Mutational analysis of a minibinder against a DUF2203 domain-containing protein

The target was a DUF2203 domain-containing protein from Actinomycetes.

Target sequence: MGLFTLPEARHELDRLRPVLAEIVALRADAAELSAALATGESTGLGGLPEFKAAQARLDDLMSTVQATGAELKGFAPLLVDFPSELDGVPVLLCWLEGDTGLDWYHRADLGFAGRRRLP

Starting binder sequence: SARRALIDELVELTGEVDAIWAEIGYTYKPFGSGEDSQAKVRALKRRMRRLKRRIDELFDLLA

In silico complex, binder last:
């Protein structure tokens, strides 16, 4: 419910890395399964039971991310914001899919367009 | 067929959930002048909850 300090957000991101990696992999699986269901064609990933399982697992993993107090702002690409404050200014510490660490922020009132590297 | 129609709806609704996520990412401004944006995000999240309830129902019907 509170704000993250930068060290707290970095520790939380590190704990979440396997969760985030599984979301990305399942997102790809779900997209392939959905396309196959739409056309009636088969895929090596399976059919409706596998699609249901992928959707259920994605929901669980996304809930795990949100339970930390982090905010999911995007799913493809995956965008995770940690509410924080720098020198009294409300900011979001942001991780974009592919970032190696939590090295970016933006002012809460500017959105992603105001993204800049942490000092 | 009835089963096919349910599968088509399932694909459509899961796609709508994905689109709502994209719209939330575009819309979300948690501070500043963003009160209308926060209301819009709340409305999008309510719609997503309704879609997910129907998606769960569809999975049950197709089980």
């Amino acid at each position: 419910m509170g704000l993250f300090t930068l060290p707290e957000a970095r520790h939380e991101l590190d704990r979440l890395r396997p969760v985030l990696a599984e979301i990305v992999a399942l997102r790809a699986d779900a997209a392939e399964l959905s396309a196959a269901l739409a056309t009636g064609e088969s895929t090596g990933l399976g059919g409706l039971p596998e699609f249901k399982a992928a959707q259920a697992r994605l929901d669980d993993l996304m809930s795990t991310v949100q339970a930390t107090g982090a905010e999911l702002k995007g799913f493809a690409p995956l965008l995770v914001d940690f509410p924080s404050e720098l020198d009294g200014v409300p900011v979001l510490l942001c991780w974009l899919e592919g970032d190696t660490g939590l090295d970016w922020y933006h002012r809460a009132d500017l959105g992603f367009a105001g993204r800049r590297r942490l000092p | 067929s009835a089963r096919r129609a349910l599968i088509d709806e399932l694909v459509e609704l899961t796609g709508e959930v994905d689109a709502i996520w994209a719209e939330i990412g575009y819309t979300y401004k948690p501070f500043g002048s963003g009160e209308d944006s926060q209301a819009k995000v709340r409305a999008l999240k309510r719609r997503m909850r309704r879609l997910k309830r129907r998606i769960d129902e569809l999975f049950d019907l197709l089980a």

All structures and binding effects reported here were predicted by computation, and none was measured experimentally.

The first mutant changed binder Ile24 to Val and Phe59 to Tyr, and predicted affinity fell below that of the starting design, which remained the baseline. Phe59, on the second helix, had packed against target Leu48, Phe51 and Lys52. Tyrosine lost the Phe51 contact, perhaps because its hydroxyl suited this largely nonpolar patch poorly. Position 24, on the first helix, went from no stable contact to grazing target Gln66.

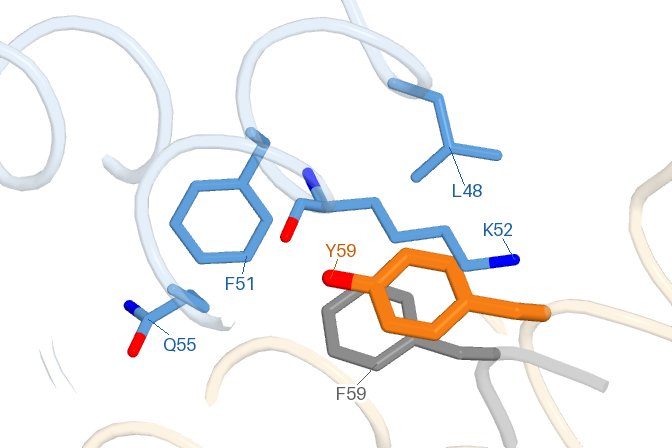
Binder Phe59 to Tyr beside target Leu48, Phe51, Lys52 and Gln55, with the old side chain gray, the new one orange and target residues blue. Here and below, any dashes link polar atoms that lie close in one sampled model; some don't hold up in repeat predictions, and the text doesn't count them.

Changing binder Gly25 to His, Tyr28 to Val and Asp60 to Tyr left predicted affinity about the same, and the baseline was kept. His25 packed against target Leu79, while Val28 retained contact with target Lys73 but lost the tyrosine's hydrogen bond and packing with Glu71. Tyr60 found no stable partner. The binder also shifted, so that its Phe31 left target Pro90 and Ala108 and its Lys29 reached target Phe112 and Ala113. These gains and losses may have cancelled.

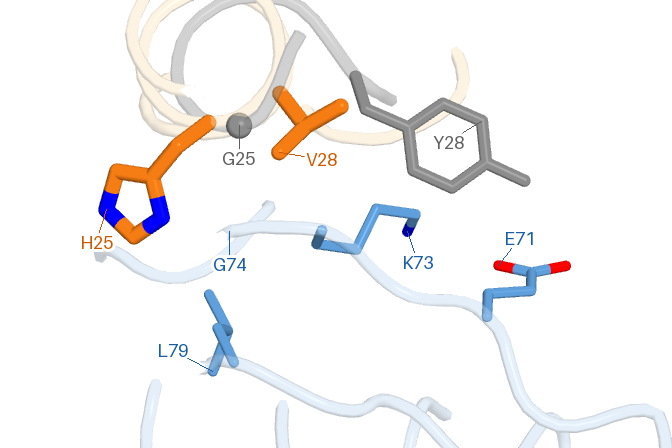
Binder Tyr28 to Val and Gly25 to His, with target Glu71, Lys73, Gly74 and Leu79.

With binder Gly25 changed to Ala and Lys29 to Arg, predicted affinity rose sharply, and this mutant became the baseline. Lys29, near the end of the first helix, had made no stable contact, whereas Arg29 formed backbone hydrogen bonds with Phe112 and Ala113 of the target. As the binder repositioned, its Tyr28 also bonded to the Phe112 backbone and its Trp21 reached target Gly74, although packing against target Glu71, Pro90 and Ala108 was lost. The new bonds involved the main chain, which suggested better seating of the helix end. Alanine only brushed target Lys73 and Gly74 but may have steadied the helix, so neither mutation could be credited alone.

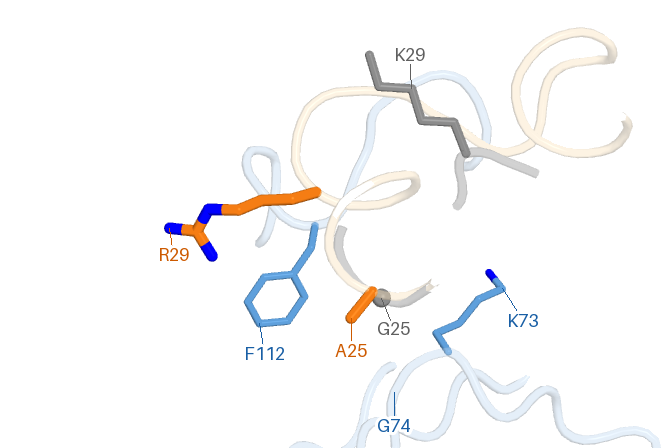
Binder Lys29 to Arg and Gly25 to Ala near target Lys73, Gly74 and Phe112, with the old binder superimposed on the new pose.

A mutant changing binder Arg4 to Met and Phe59 to Asn was much less likely to bind, by the model, and was discarded. Of the phenylalanine's partners, target Leu48, Phe51, Lys52 and Gln55, asparagine kept only Lys52. It added a backbone hydrogen bond there, which apparently could not replace a broad nonpolar ring. On the first helix, Met4 lost the arginine's marginal contacts with target Ala38 and Gly40, and binder Val11 separated from Ala38.

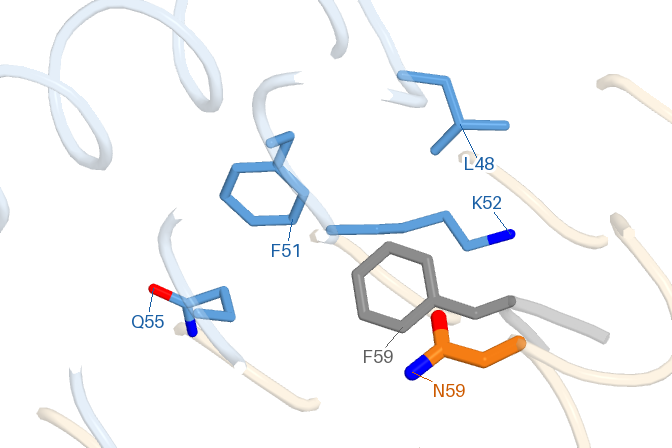
Binder Phe59 to Asn, with target Leu48, Phe51, Lys52 and Gln55.

Mutating binder Leu10 to Phe and Phe31 to Leu, both on the first helix, lowered predicted affinity greatly, leaving the baseline in place. Phe10 kept contact with target Phe51 and added Leu48, but binder Phe59 lost target Phe51 and binder Ile7 lost target Leu37. The larger ring may have crowded its neighbors out. Position 31 moved from the edge of target Leu110 and Gly111 onto Ala113, and the bond between binder Arg29 and target Phe112 disappeared.

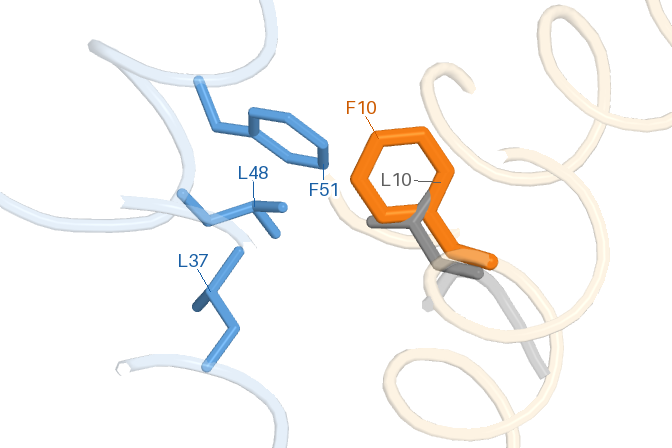
Binder Leu10 to Phe, with target Leu37, Leu48 and Phe51.

The next mutant combined binder Tyr28 to Asp, Phe31 to Met and Phe59 to Tyr; predicted affinity fell steeply and it was not retained. Asp28 formed a salt bridge with target Lys73 but also lay near target Asp81, where the like charges probably repelled. Met31 packed against target Asp109, while binder Arg29 lost both backbone bonds. Tyr59 missed target Phe51 and Gln55, so contacts were lost at both ends of the interface.

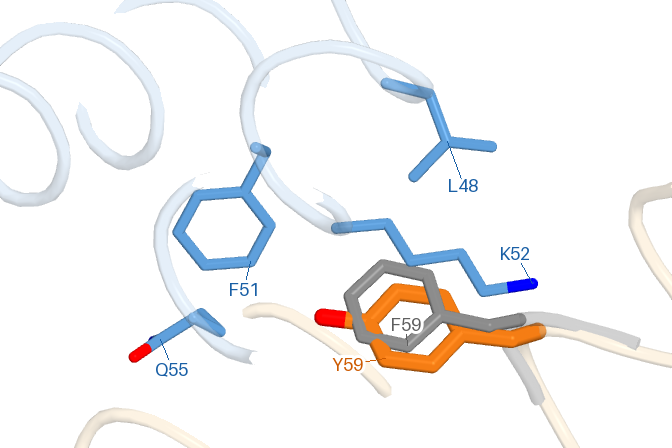
Binder Phe59 to Tyr, with target Leu48, Phe51, Lys52 and Gln55.

Binder Ile24 to Met with Phe59 to Gln caused a large fall in predicted affinity, and the baseline stood. The model could not place this mutant reliably, so its contacts were unknown. Ile24 had only grazed target Lys73, making the exchange of the well-packed Phe59 ring for a polar amide the likelier cause.

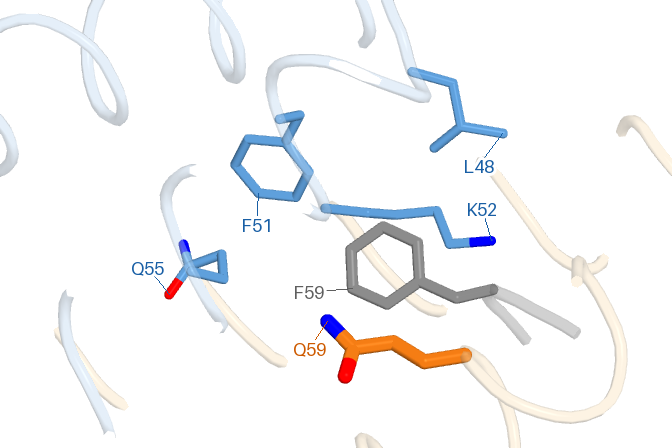
Binder Phe59 to Gln, with target Leu48, Phe51, Lys52 and Gln55.

Changing binder Leu10 to Ile, Val11 to Ser and Phe59 to Gln made binding far less likely, by the model, and the mutations were dropped. No dependable complex emerged. In the baseline, Leu10 and Phe59 shared target Phe51, and Val11 rested on target Leu37 and Ala38. Two polar substitutions and a differently branched side chain plausibly disrupted this hydrophobic surface.

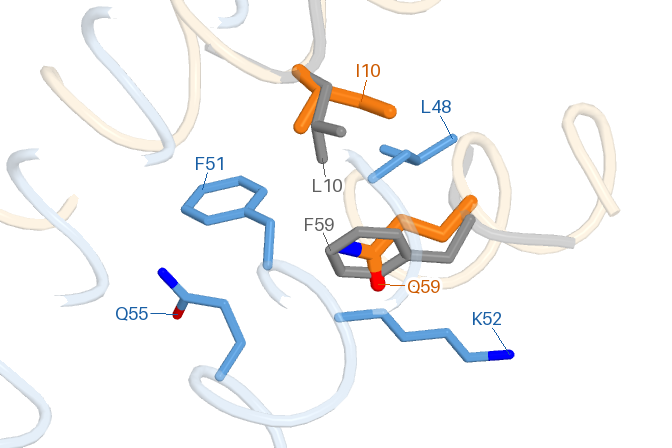
Binder Phe59 to Gln and Leu10 to Ile, overlaid on the earlier design's pose, with target Leu48, Phe51, Lys52 and Gln55.

When binder Leu10 was changed to Arg and Phe31 to Gln, predicted affinity fell far below the baseline, which was kept. The binding mode was uncertain, but arginine introduced a charge where leucine had met the nonpolar ring of target Phe51. That seemed more damaging than replacing Phe31, which had only skimmed target Leu110 and Gly111.

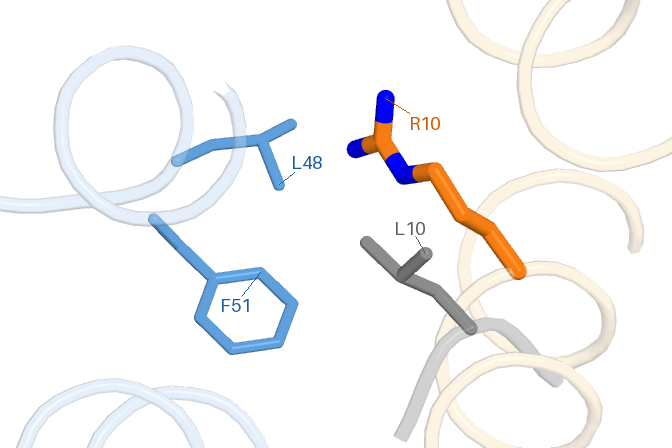
Binder Leu10 to Arg, with target Leu48 and Phe51.

Binder Tyr28 to Asn was paired with Phe59 to Ile, and the mutant was set aside after a large drop in predicted affinity. It could not be positioned with confidence. Both mutations removed aromatic rings, one from target Lys73 and one from the patch around target Phe51. Hydrophobicity alone may therefore have been insufficient at position 59, although Asn28 could also have been responsible.

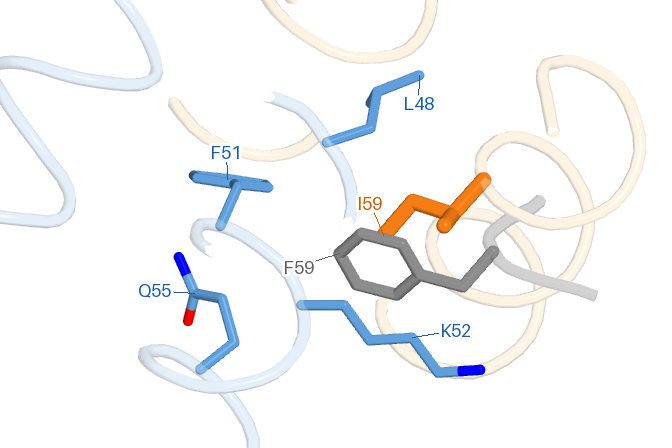
Binder Phe59 to Ile, with target Leu48, Phe51, Lys52 and Gln55.

The mutant carrying binder Gly32 to Asn and Leu62 to Tyr was less likely to bind, by the model, and was not adopted. Near the end of the second helix, Tyr62 kept the leucine's contact with target Leu48 and added Pro49, while Asn32 in the connecting loop stayed peripheral. Binder Phe31 gained packing against target Leu110. These additions appeared to be outweighed as binder Leu10 left target Phe51 and binder Arg29 lost its bond to target Phe112.

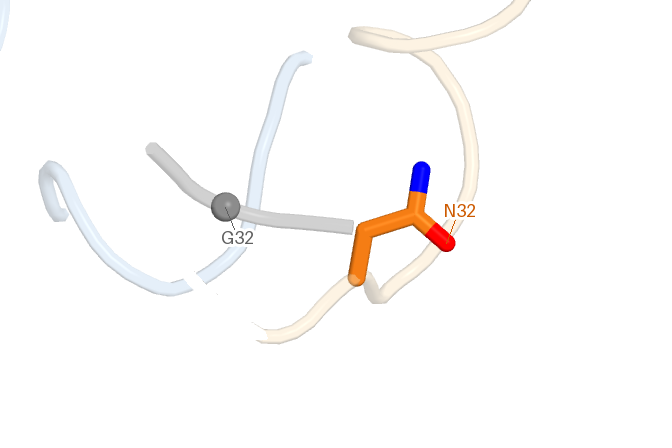
Binder Gly32 to Asn, with the old binder superimposed on the new pose and no target residue near enough to be drawn.

After binder Phe31 was changed to Tyr and Ser33 to Lys, predicted affinity was essentially unchanged, and the baseline remained. Tyr31 turned a glancing contact with target Leu110 into packing, but Lys33 in the loop lost the serine's backbone hydrogen bond to target Ala108. The two effects may have offset each other.

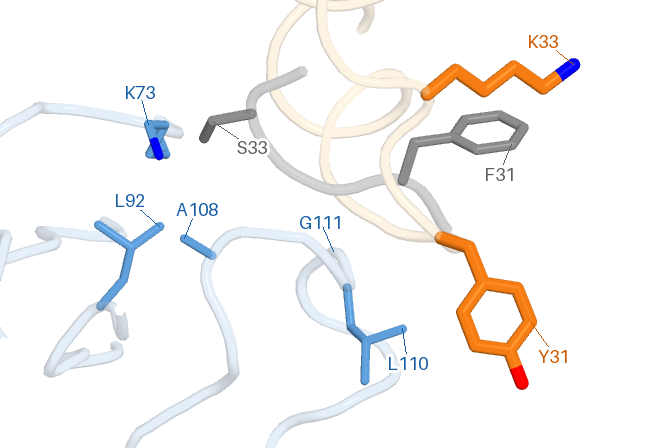
Binder Phe31 to Tyr and Ser33 to Lys, with target Lys73, Leu92, Ala108, Leu110 and Gly111.

Binder Ile24 to Phe together with Ala25 to Ile sharply reduced predicted affinity and was not carried forward. Like the residues they replaced, both only brushed target Lys73. The binder shifted, however, and the backbone bonds from its Tyr28 and Arg29 to target Phe112 and Ala113 were lost. Histidine had been tolerated at position 25 in an earlier background, so size there was an incomplete explanation; the branching of isoleucine or the adjacent ring may have mattered.

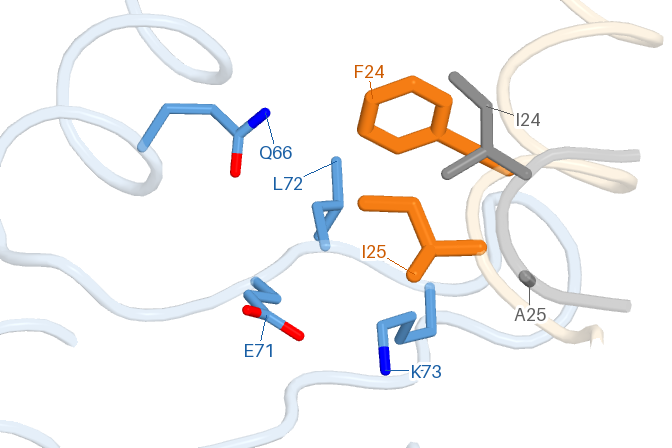
Binder Ala25 to Ile and Ile24 to Phe near target Gln66, Glu71, Leu72 and Lys73, with the old binder superimposed on the new pose.

A mutant with binder Val11 to Ala, Tyr28 to Phe and Asp60 to Glu was predicted to be much less likely to bind and was rejected. No reliable structure was available to explain this. Alanine offered less surface to target Leu37 and Ala38, which was one plausible cause. The other mutations removed a hydroxyl from the ring lying against target Lys73 and lengthened a side chain that had scarcely reached target Lys52.

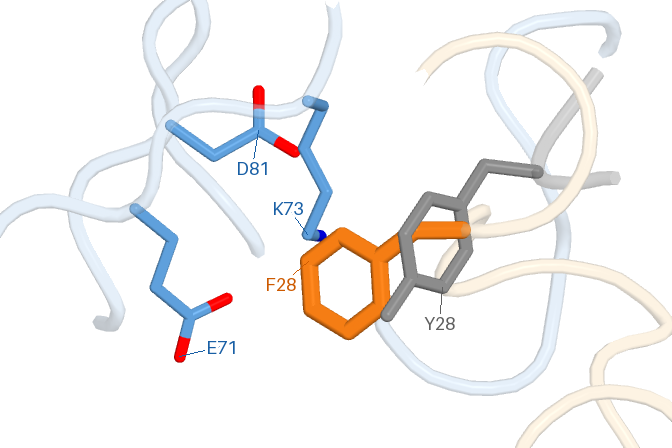
Binder Tyr28 to Phe, overlaid on the earlier design's pose, with target Glu71, Lys73 and Asp81.

Mutating binder Ile20 to Ala, Ala25 to Gly and Pro30 to Glu raised predicted affinity, and all three entered the baseline. Their own contacts did not explain the gain: position 20 still had no stable partner, position 25 grazed target Lys73 and Gly74, and position 30 grazed target Gly111. Elsewhere, binder Ser33 gained a hydrogen bond to target Lys73, while binder Trp21 left target Met62. Of the backbone bonds from binder Tyr28 and Arg29, only that from Arg29 to target Phe112 survived. Removing proline may have relaxed the end of the first helix, but that mutation was not tested alone.

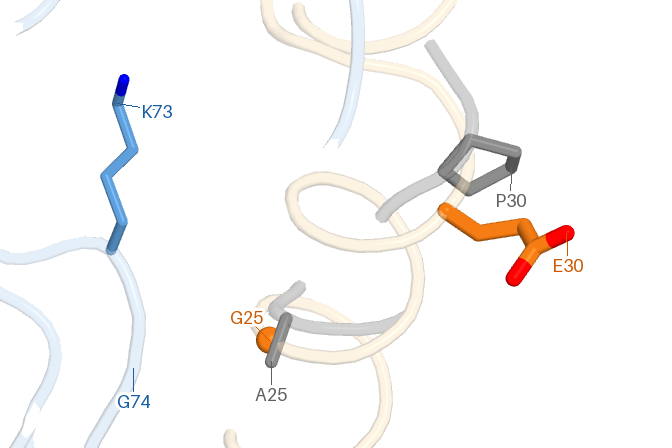
Binder Ala25 to Gly and Pro30 to Glu, with target Lys73 and Gly74.

With binder Tyr28 changed to Asp and Gly32 to Ile, predicted affinity fell steeply, and the baseline was retained. Asp28 gained a salt bridge with target Lys73 and a backbone bond to target Phe112, but again sat near the like charge of target Asp81. Ile32 only grazed target Asp109. Binder Arg29 lost its bond to Phe112, and binder Ser33 lost its bonds to target Lys73 and Ala108, possibly because the loop needed the flexibility of glycine. Added packing by binder Trp21, Ile24 and Phe59 did not compensate.

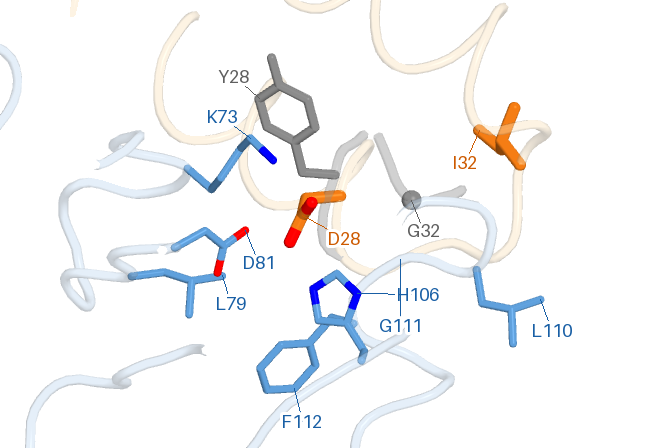
Binder Tyr28 to Asp and Gly32 to Ile, with target Lys73, Leu79, Asp81, His106, Leu110, Gly111 and Phe112.

The best design overall carried Ile20 to Ala, Lys29 to Arg and Pro30 to Glu, with position 25 restored to glycine. Its predicted affinity was far above that of the starting binder, and its interface was modelled with confidence.

Final binder sequence: SARRALIDELVELTGEVDAAWAEIGYTYREFGSGEDSQAKVRALKRRMRRLKRRIDELFDLLA

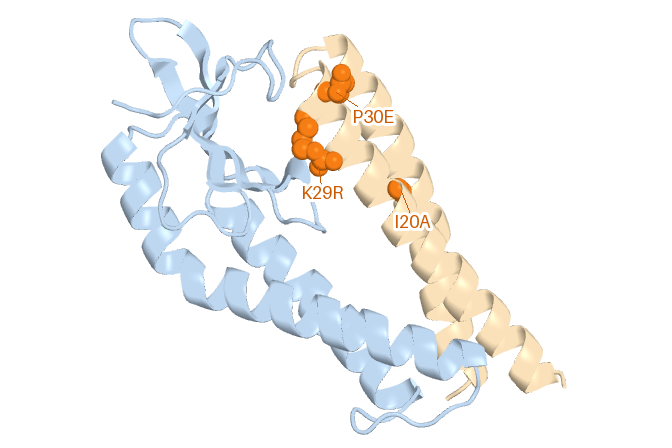
The whole final complex, with the target pale blue, the binder pale orange and side chains that differ from the start as orange spheres.

At one end of the site, the predictions favored a closely fitted hydrophobic surface against the target's helices. Binder Ile7 and Val11 covered target Leu37, with Val11 also reaching Ala38; binder Leu10 and Thr14 met target Phe51; and binder Phe59 and Leu62 shared target Leu48, with Phe59 extending to Phe51 and Lys52. Polar support came from binder Arg4, bonded to the target Leu37 backbone, and binder Lys52, paired with target Asp59. Every mutant replacing binder Leu10, Val11 or Phe59 had lower predicted affinity. Although each carried other mutations, the pattern favored keeping leucine, valine and phenylalanine there and avoiding polar or differently shaped substitutes.

At the other end, the predictions favored a design with the large ring of binder Trp21 over target Leu72, Gly74 and Phe75, and an uncharged side chain able to pack against target Lys73 at position 28, tyrosine in the best design. Binder Arg29 packed against target Phe112 and paired with its backbone, followed by Glu30 and a loop in which Gly32 preceded Ser33, bonded to target Lys73 and Ala108. The predictions argued against aspartate at binder position 28 near target Asp81, against replacing Gly32, and against gaining extra packing at the cost of the Arg29 backbone bond.